Mutating a nanobody against a MarR family regulator

The starting design is a 118-residue nanobody modelled against a DNA-binding MarR family transcriptional regulator from Alphaproteobacteria. It sits mainly through CDR2 and CDR3, with help from CDR1 and the framework. Every verdict on binding here comes from calculation, as does every structure, and nothing has been measured.

Target sequence: MAARKISALYDAALAPVGISVAQFAVLRTIEHRQPISLTDLAGRLDLDRSTMGRNVRVIEKIGLVATTKGDDQREAAVSLTDKGAALLARAIPLWESCQKDIESRLGPDRVAMIGELLPLL

Starting nanobody: QVQLVESGGGLVQAGGSLRLSCAASGSTSGISFMGWYRQAPGKERELVAAIWLGIGYTYYADSVKGRFTISRDNAKNTVYLQMNSLKPEDTAVYYCAAREDYSPYYYWGQGTQVTVSS

Computed backbone of the complex, before any changes:
Amino acid sequence: MAARKISALYDAALAPVGISVAQFAVLRTIEHRQPISLTDLAGRLDLDRSTMGRNVRVIEKIGLVATTKGDDQREAAVSLTDKGAALLARAIPLWESCQKDIESRLGPDRVAMIGELLPLL
Amino acid sequence: QVQLVESGGGLVQAGGSLRLSCAASGSTSGISFMGWYRQAPGKERELVAAIWLGIGYTYYADSVKGRFTISRDNAKNTVYLQMNSLKPEDTAVYYCAAREDYSPYYYWGQGTQVTVSS
């Protein structure tokens, strides 16, 4: 199985926008679910909370997401900034083109297997 | 200091159409994101469609893609959700939400009921 090779193909396709496929997955999940807590985001991406917190801080530092500062009674929530949305608008076609290339090379049966390996290869 | 008022909900037969409106008033100059959320009884609230106003980027949930269209009125602080080919599973209270860029806080409307009968 070439899961690491598949991840590298997506990373290369996303190089023009300066993010990894793992970061792309985080941003897409936030786009779908915002505002989303770190706990919920971690659960959806099958990561522990501390790992998700570190990943979110990286993309927050470069301005792609905004987090609430937690108040006394609420967990921090994550949303996509204008910069993050603009980056995703550029990234999605690149990801889709890569997806189509992979589908054309592997055939439908092998692409279905990729879906089982996609999260955080 | 931002108020959102939804309208356009109601009862419609499956396959029909509705157009929701969300009018924003108050201190709206900083609003950069507006979205439509929905919540059916016993289910979590979900983002259905959104627009990032400054950049024109739109988002649609997979369940509504191709059937729903979000748009805005340049002359008014209003966004619309055109809902076509409605299905019973679209039945929910629809809420408008708005946010400033980099802001942690969403403004929410009171919601408008959409009921799709089979």

Numbering runs sequentially along each chain, without an antibody scheme. In CDR2, Trp52, Ile55, Tyr57 and Tyr59 cover a largely helical target surface that includes Glu31, His32, Ala85 and Ala89. In CDR3, Arg99, Asp101, Tyr102 and Tyr106 reach the target's stretch from Ser79 to Asp82. Framework Tyr37 meets the target's Gln34 and Pro35. All mutations are in the nanobody, and each variant is built on and compared with the template, the best design so far.

We begin with tyrosine 106 to leucine; relative to the template, predicted binding deteriorates sharply. This CDR3 tyrosine lies against the target's Pro35 and Ser79 and hydrogen bonds to the serine. Leucine has neither ring nor hydroxyl, and the variant cannot be placed reliably.

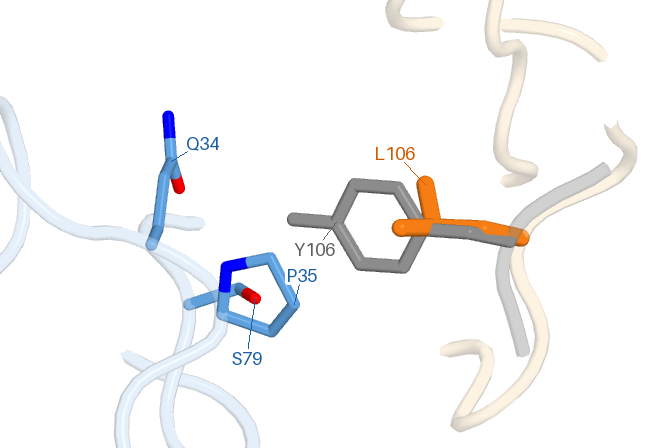
Tyrosine 106 to leucine near Gln34, Pro35 and Ser79, with the old side chain gray, the new one orange and target residues blue. Each close-up shows one of several predicted models, with close polar atoms joined by dashes; the text goes by what most predictions agree on, which may be fewer bonds.

With arginine 99 to glutamine, predicted binding goes down steeply. The CDR3 arginine rests on the target's Ser79 and hydrogen bonds to the Leu80 backbone. No dependable complex emerges, perhaps because the shorter, neutral glutamine cannot make that bond.

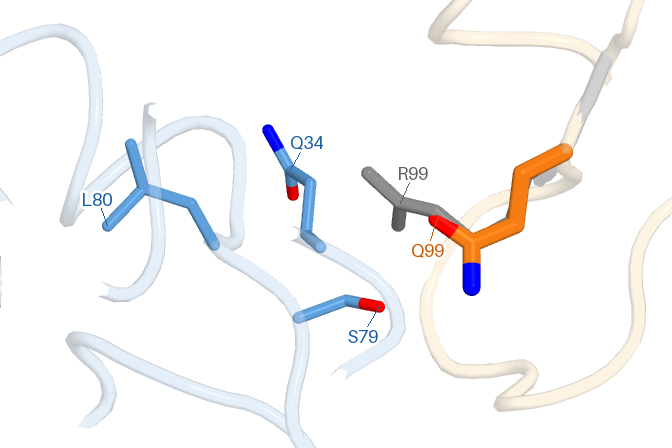
Arginine 99 to glutamine, overlaid on the template's pose, near target Gln34, Ser79 and Leu80.

Tyrosine 102 to phenylalanine leaves the modelled hold on the target much looser. This CDR3 residue touches the target's Thr81 and hydrogen bonds to the Gly63 backbone. Only the hydroxyl is removed, yet the placement becomes uncertain, suggesting that a ring here depends on its polar anchor.

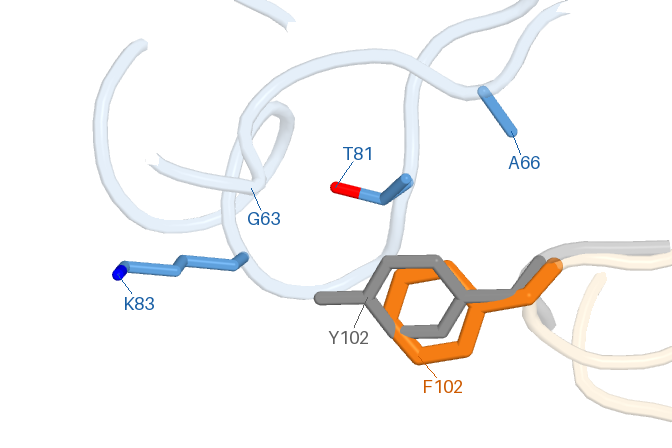
Tyrosine 102 to phenylalanine, overlaid on the template's pose, near target Gly63 and Thr81.

For tyrosine 57 to valine together with tyrosine 59 to asparagine, computed binding deteriorates greatly. Both CDR2 rings lie on the target's Glu31. Tyr57 also hydrogen bonds to it and covers Ala85 and Ala89, while Tyr59 meets His32. The smaller pair yields no trustworthy pose, and we cannot divide the blame.

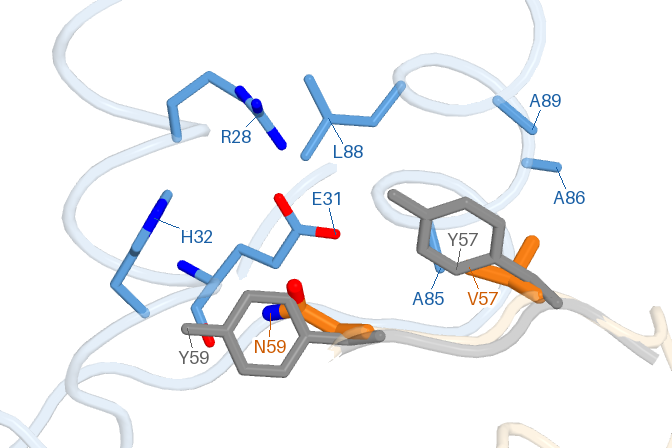
Tyrosine 57 to valine and tyrosine 59 to asparagine, overlaid on the template's pose, near target Glu31, His32 and Ala85.

On changing tyrosine 106 to phenylalanine, expected binding goes far down. The ring still meets the target's Pro35 and Ser79, but the hydrogen bond to the serine is gone. Packing alone appears insufficient.

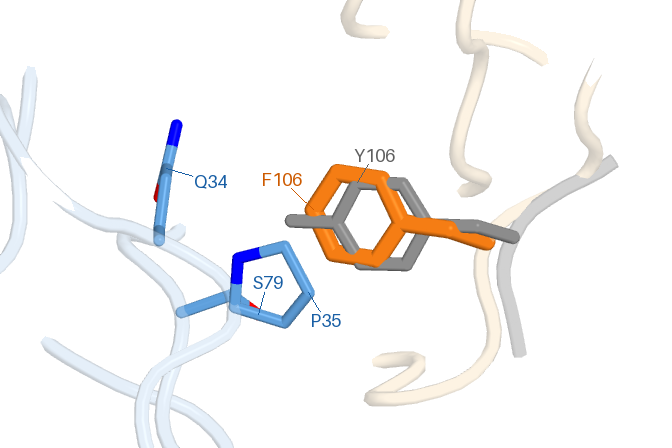
Tyrosine 106 to phenylalanine near target Pro35 and Ser79.

Tyrosine 106 to aspartate makes the predicted grip much weaker. Aspartate can accept hydrogen bonds, but it is short, charged and has no flat face for the target's Pro35, and no convincing pose is found. The position seems to need both ring and hydroxyl.

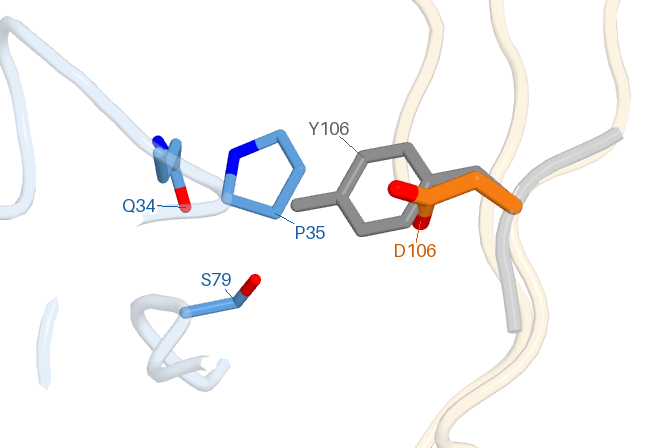
Tyrosine 106 to aspartate, overlaid on the template's pose, near target Pro35 and Ser79.

For tryptophan 52 to histidine with aspartate 101 to tyrosine, modelled binding deteriorates severely. Trp52 spans the target's Gln34, Leu80, Asp82 and Ala85 and hydrogen bonds to the Leu80 backbone. Asp101 bonds to the backbone of the target's Asp82, despite their like charges. The variant has no reliable placement. Shrinking the broad indole is a plausible cause, but neither mutation is tested alone.

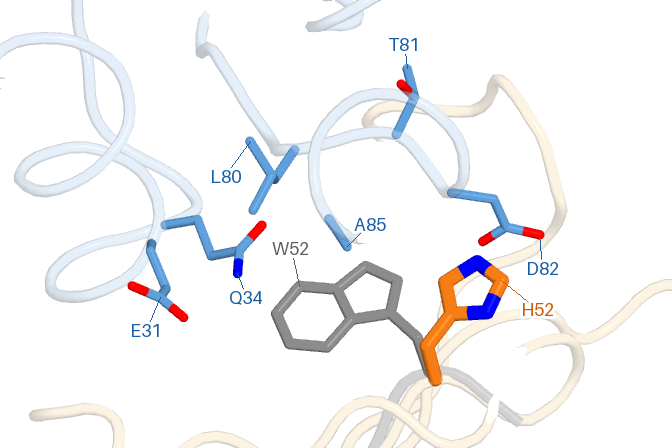
Tryptophan 52 to histidine, overlaid on the template's pose, near target Gln34, Leu80, Asp82 and Ala85.

With isoleucine 55 to valine, predicted binding goes up. The CDR2 isoleucine lies on the target's Ala85 and Ala86, whereas valine meets Asp82, which Trp52 ceases to touch. One carbon fewer may fit this helix more comfortably, though the contacts show no obvious gain. This variant becomes the template.

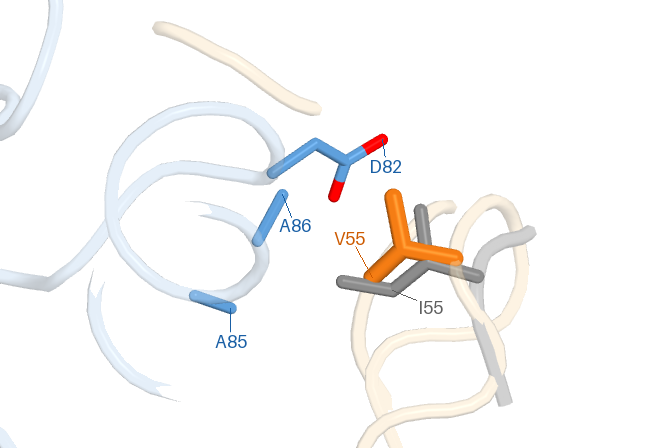
Isoleucine 55 to valine near target Asp82, Ala85 and Ala86.

Phenylalanine 33 to tyrosine leaves the computed hold far looser. This CDR1 ring stays against the target's Gln34 and adds a hydrogen bond to it, so the contacts do not explain the loss.

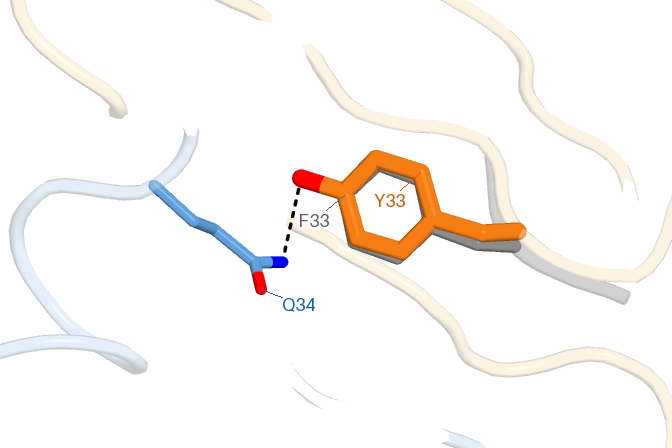
Phenylalanine 33 to tyrosine near target Gln34.

For tyrosine 102 to glycine, expected binding improves. The contacts with the target's Gly63 and Thr81 disappear and glycine only grazes Ala66, while the nanobody's Val55 gains contact with Ala86. Recalling phenylalanine, we may infer that a ring here needs its hydroxyl, but that having no ring lets the loop settle better. The glycine joins Val55 in the template.

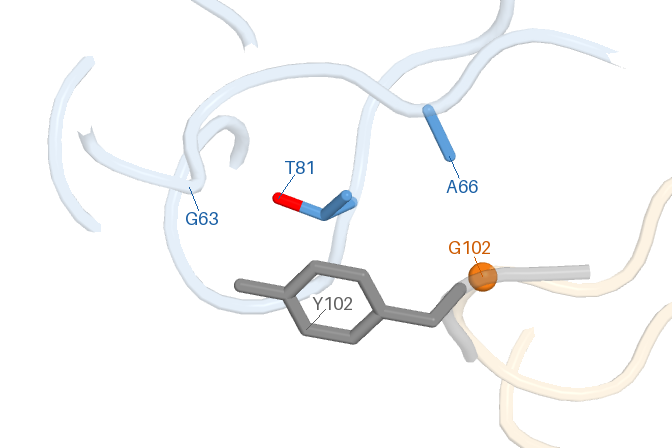
Tyrosine 102 to glycine near target Gly63, Ala66 and Thr81.

When phenylalanine 33 to tyrosine is tried on this template, predicted binding stays about where it was. Phenylalanine now only brushes the target's Gln34, and tyrosine again packs and hydrogen bonds there. A mutation's effect can depend on its background, and an added bond need not help. Phe33 stays.

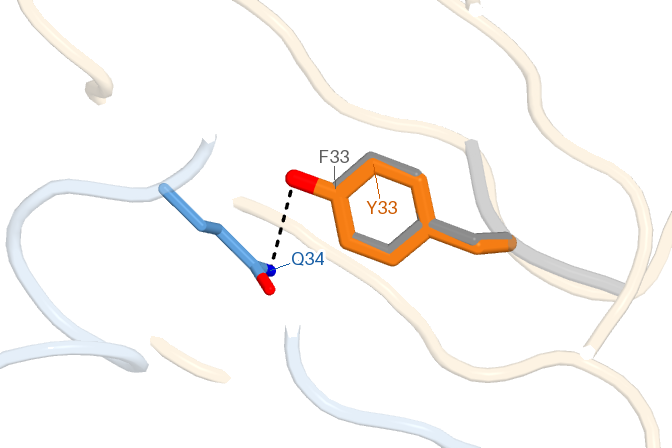
Phenylalanine 33 to tyrosine, in the Gly102 background, near target Gln34.

Tyrosine 57 to asparagine loosens the modelled hold drastically. In this template the tyrosine hydrogen bonds to the target's Glu31 and lies across Ala85, Ala89 and Ile92. Asparagine is polar but probably too short to do both jobs, and the pose becomes unreliable.

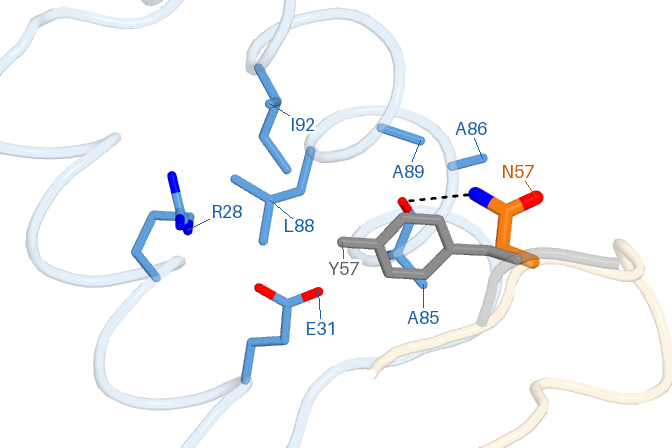
Tyrosine 57 to asparagine, near target Glu31, Ala85, Ala89 and Ile92.

For tyrosine 105 to isoleucine, computed binding is essentially unchanged. Neither side chain makes a lasting target contact from this CDR3 position, which probably explains the tolerance. The template keeps tyrosine.

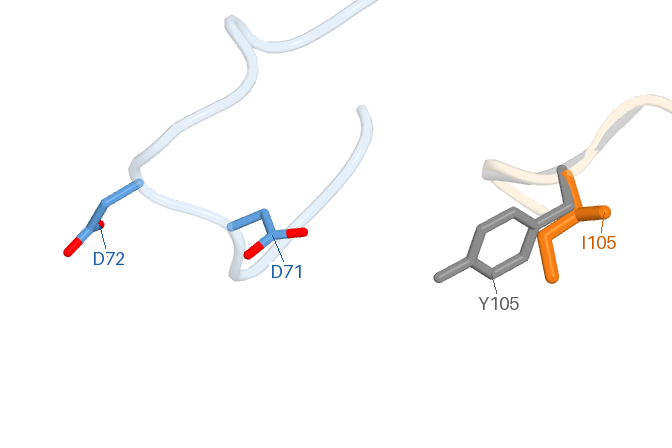
Tyrosine 105 to isoleucine, with target Asp71 and Asp72.

With tyrosine 57 to glycine, predicted binding drops a long way. Nothing remains to bond with the target's Glu31 or cover the alanines, and no credible complex forms. Unlike position 102, this site appears to need its ring.

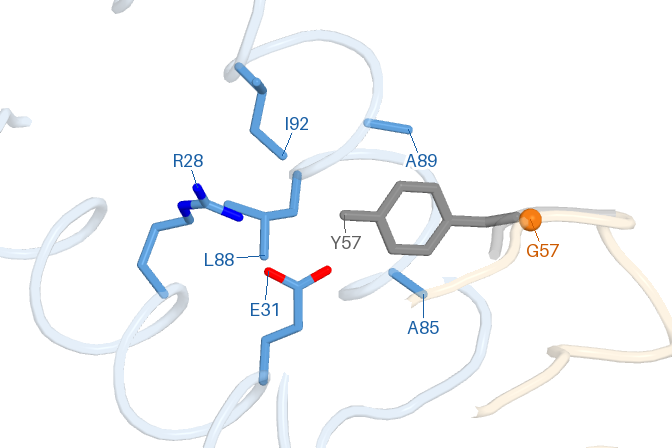
Tyrosine 57 to glycine, near target Glu31, Ala85 and Ala89.

Glycine 102 to alanine leaves the expected hold much as it was. Alanine skims the target's Ala66 and Thr81, where glycine skims only Ala66. Smallness seems to matter more than glycine's special flexibility. Glycine is retained.

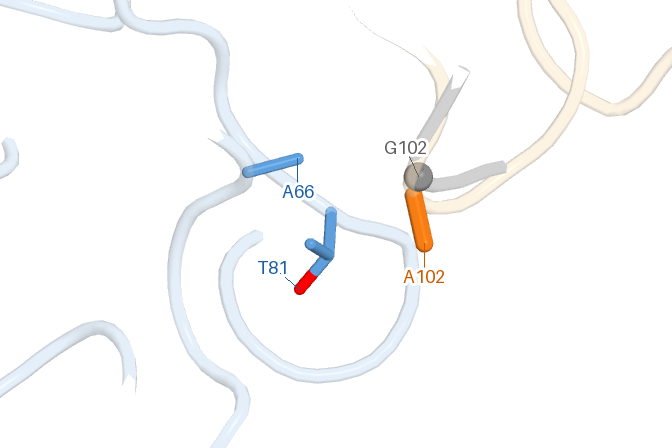
Glycine 102 to alanine near target Ala66 and Thr81.

For glycine 54 to arginine with glutamate 100 to leucine, predicted binding improves. Neither original residue contacts the target steadily. Arg54 in CDR2 just reaches the target's Asp82, and Leu100 in CDR3 still has no steady partner. Elsewhere, the nanobody's Pro104 gains the target's Ala66, and Tyr105 settles on Thr68 and hydrogen bonds to the Lys69 backbone. Ser32 and Asp101 lose their hydrogen bonds to the target's Asp82, and Asp101 its packing there. A shifted CDR3 or a more positive charge near Asp82 may be responsible, but neither mutation can be credited alone. Both enter the template.

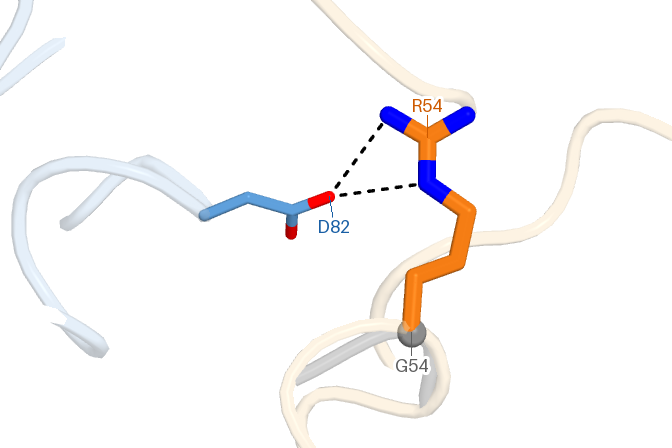
Glycine 54 to arginine near target Asp82.

With serine 32 to methionine, modelled binding stays roughly put. The CDR1 serine hardly reaches the target's Asp82, while methionine lies against Thr81 and Asp82. However, the nanobody's Arg99 loses a hydrogen bond that it makes to Gln34 in the template, so gain and loss may cancel. Serine stays.

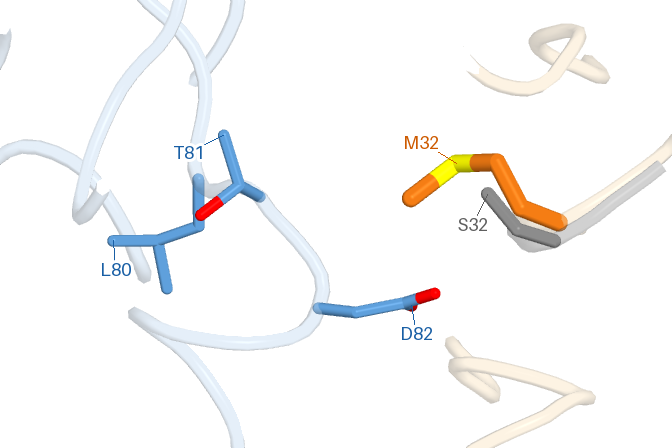
Serine 32 to methionine near target Thr81 and Asp82.

The best design therefore carries isoleucine 55 to valine, tyrosine 102 to glycine, glycine 54 to arginine and glutamate 100 to leucine. It is predicted to bind far better than the start, with a confidently modelled interface.

Final nanobody: QVQLVESGGGLVQAGGSLRLSCAASGSTSGISFMGWYRQAPGKERELVAAIWLRVGYTYYADSVKGRFTISRDNAKNTVYLQMNSLKPEDTAVYYCAARLDGSPYYYWGQGTQVTVSS

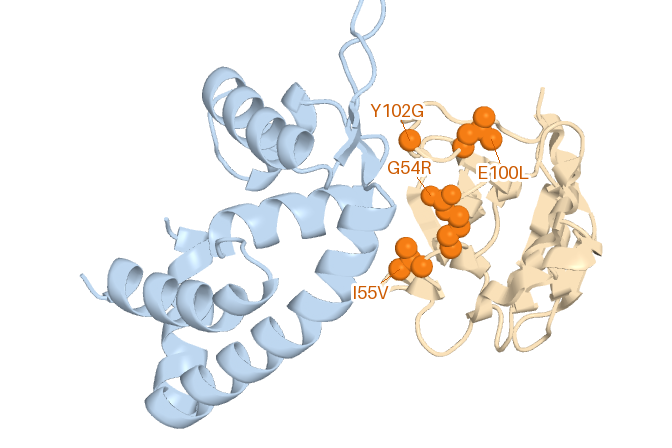
The final complex, with the target pale blue, the nanobody pale orange and side chains that differ from the start as orange spheres.

For this target, the predictions favor side chains that pack and hydrogen bond at once: Tyr106 on the target's Pro35 and Ser79, Tyr57 between Glu31 and the helical alanines, and Arg99 reaching Gln34 and the Leu80 backbone. Trp52, Tyr59 and Tyr37 complete this core, although the first two were changed only in pairs and the last never. Around it, the predictions favor valine over isoleucine at 55, a very small residue at 102, and Arg54 with Leu100, a pair that brings more of CDR3 against the target's Ala66 to Lys69. They argue against shortening the core side chains, removing the hydroxyl of Tyr106 or placing phenylalanine at 102, and they show no reward for extra contacts at 32 or 33.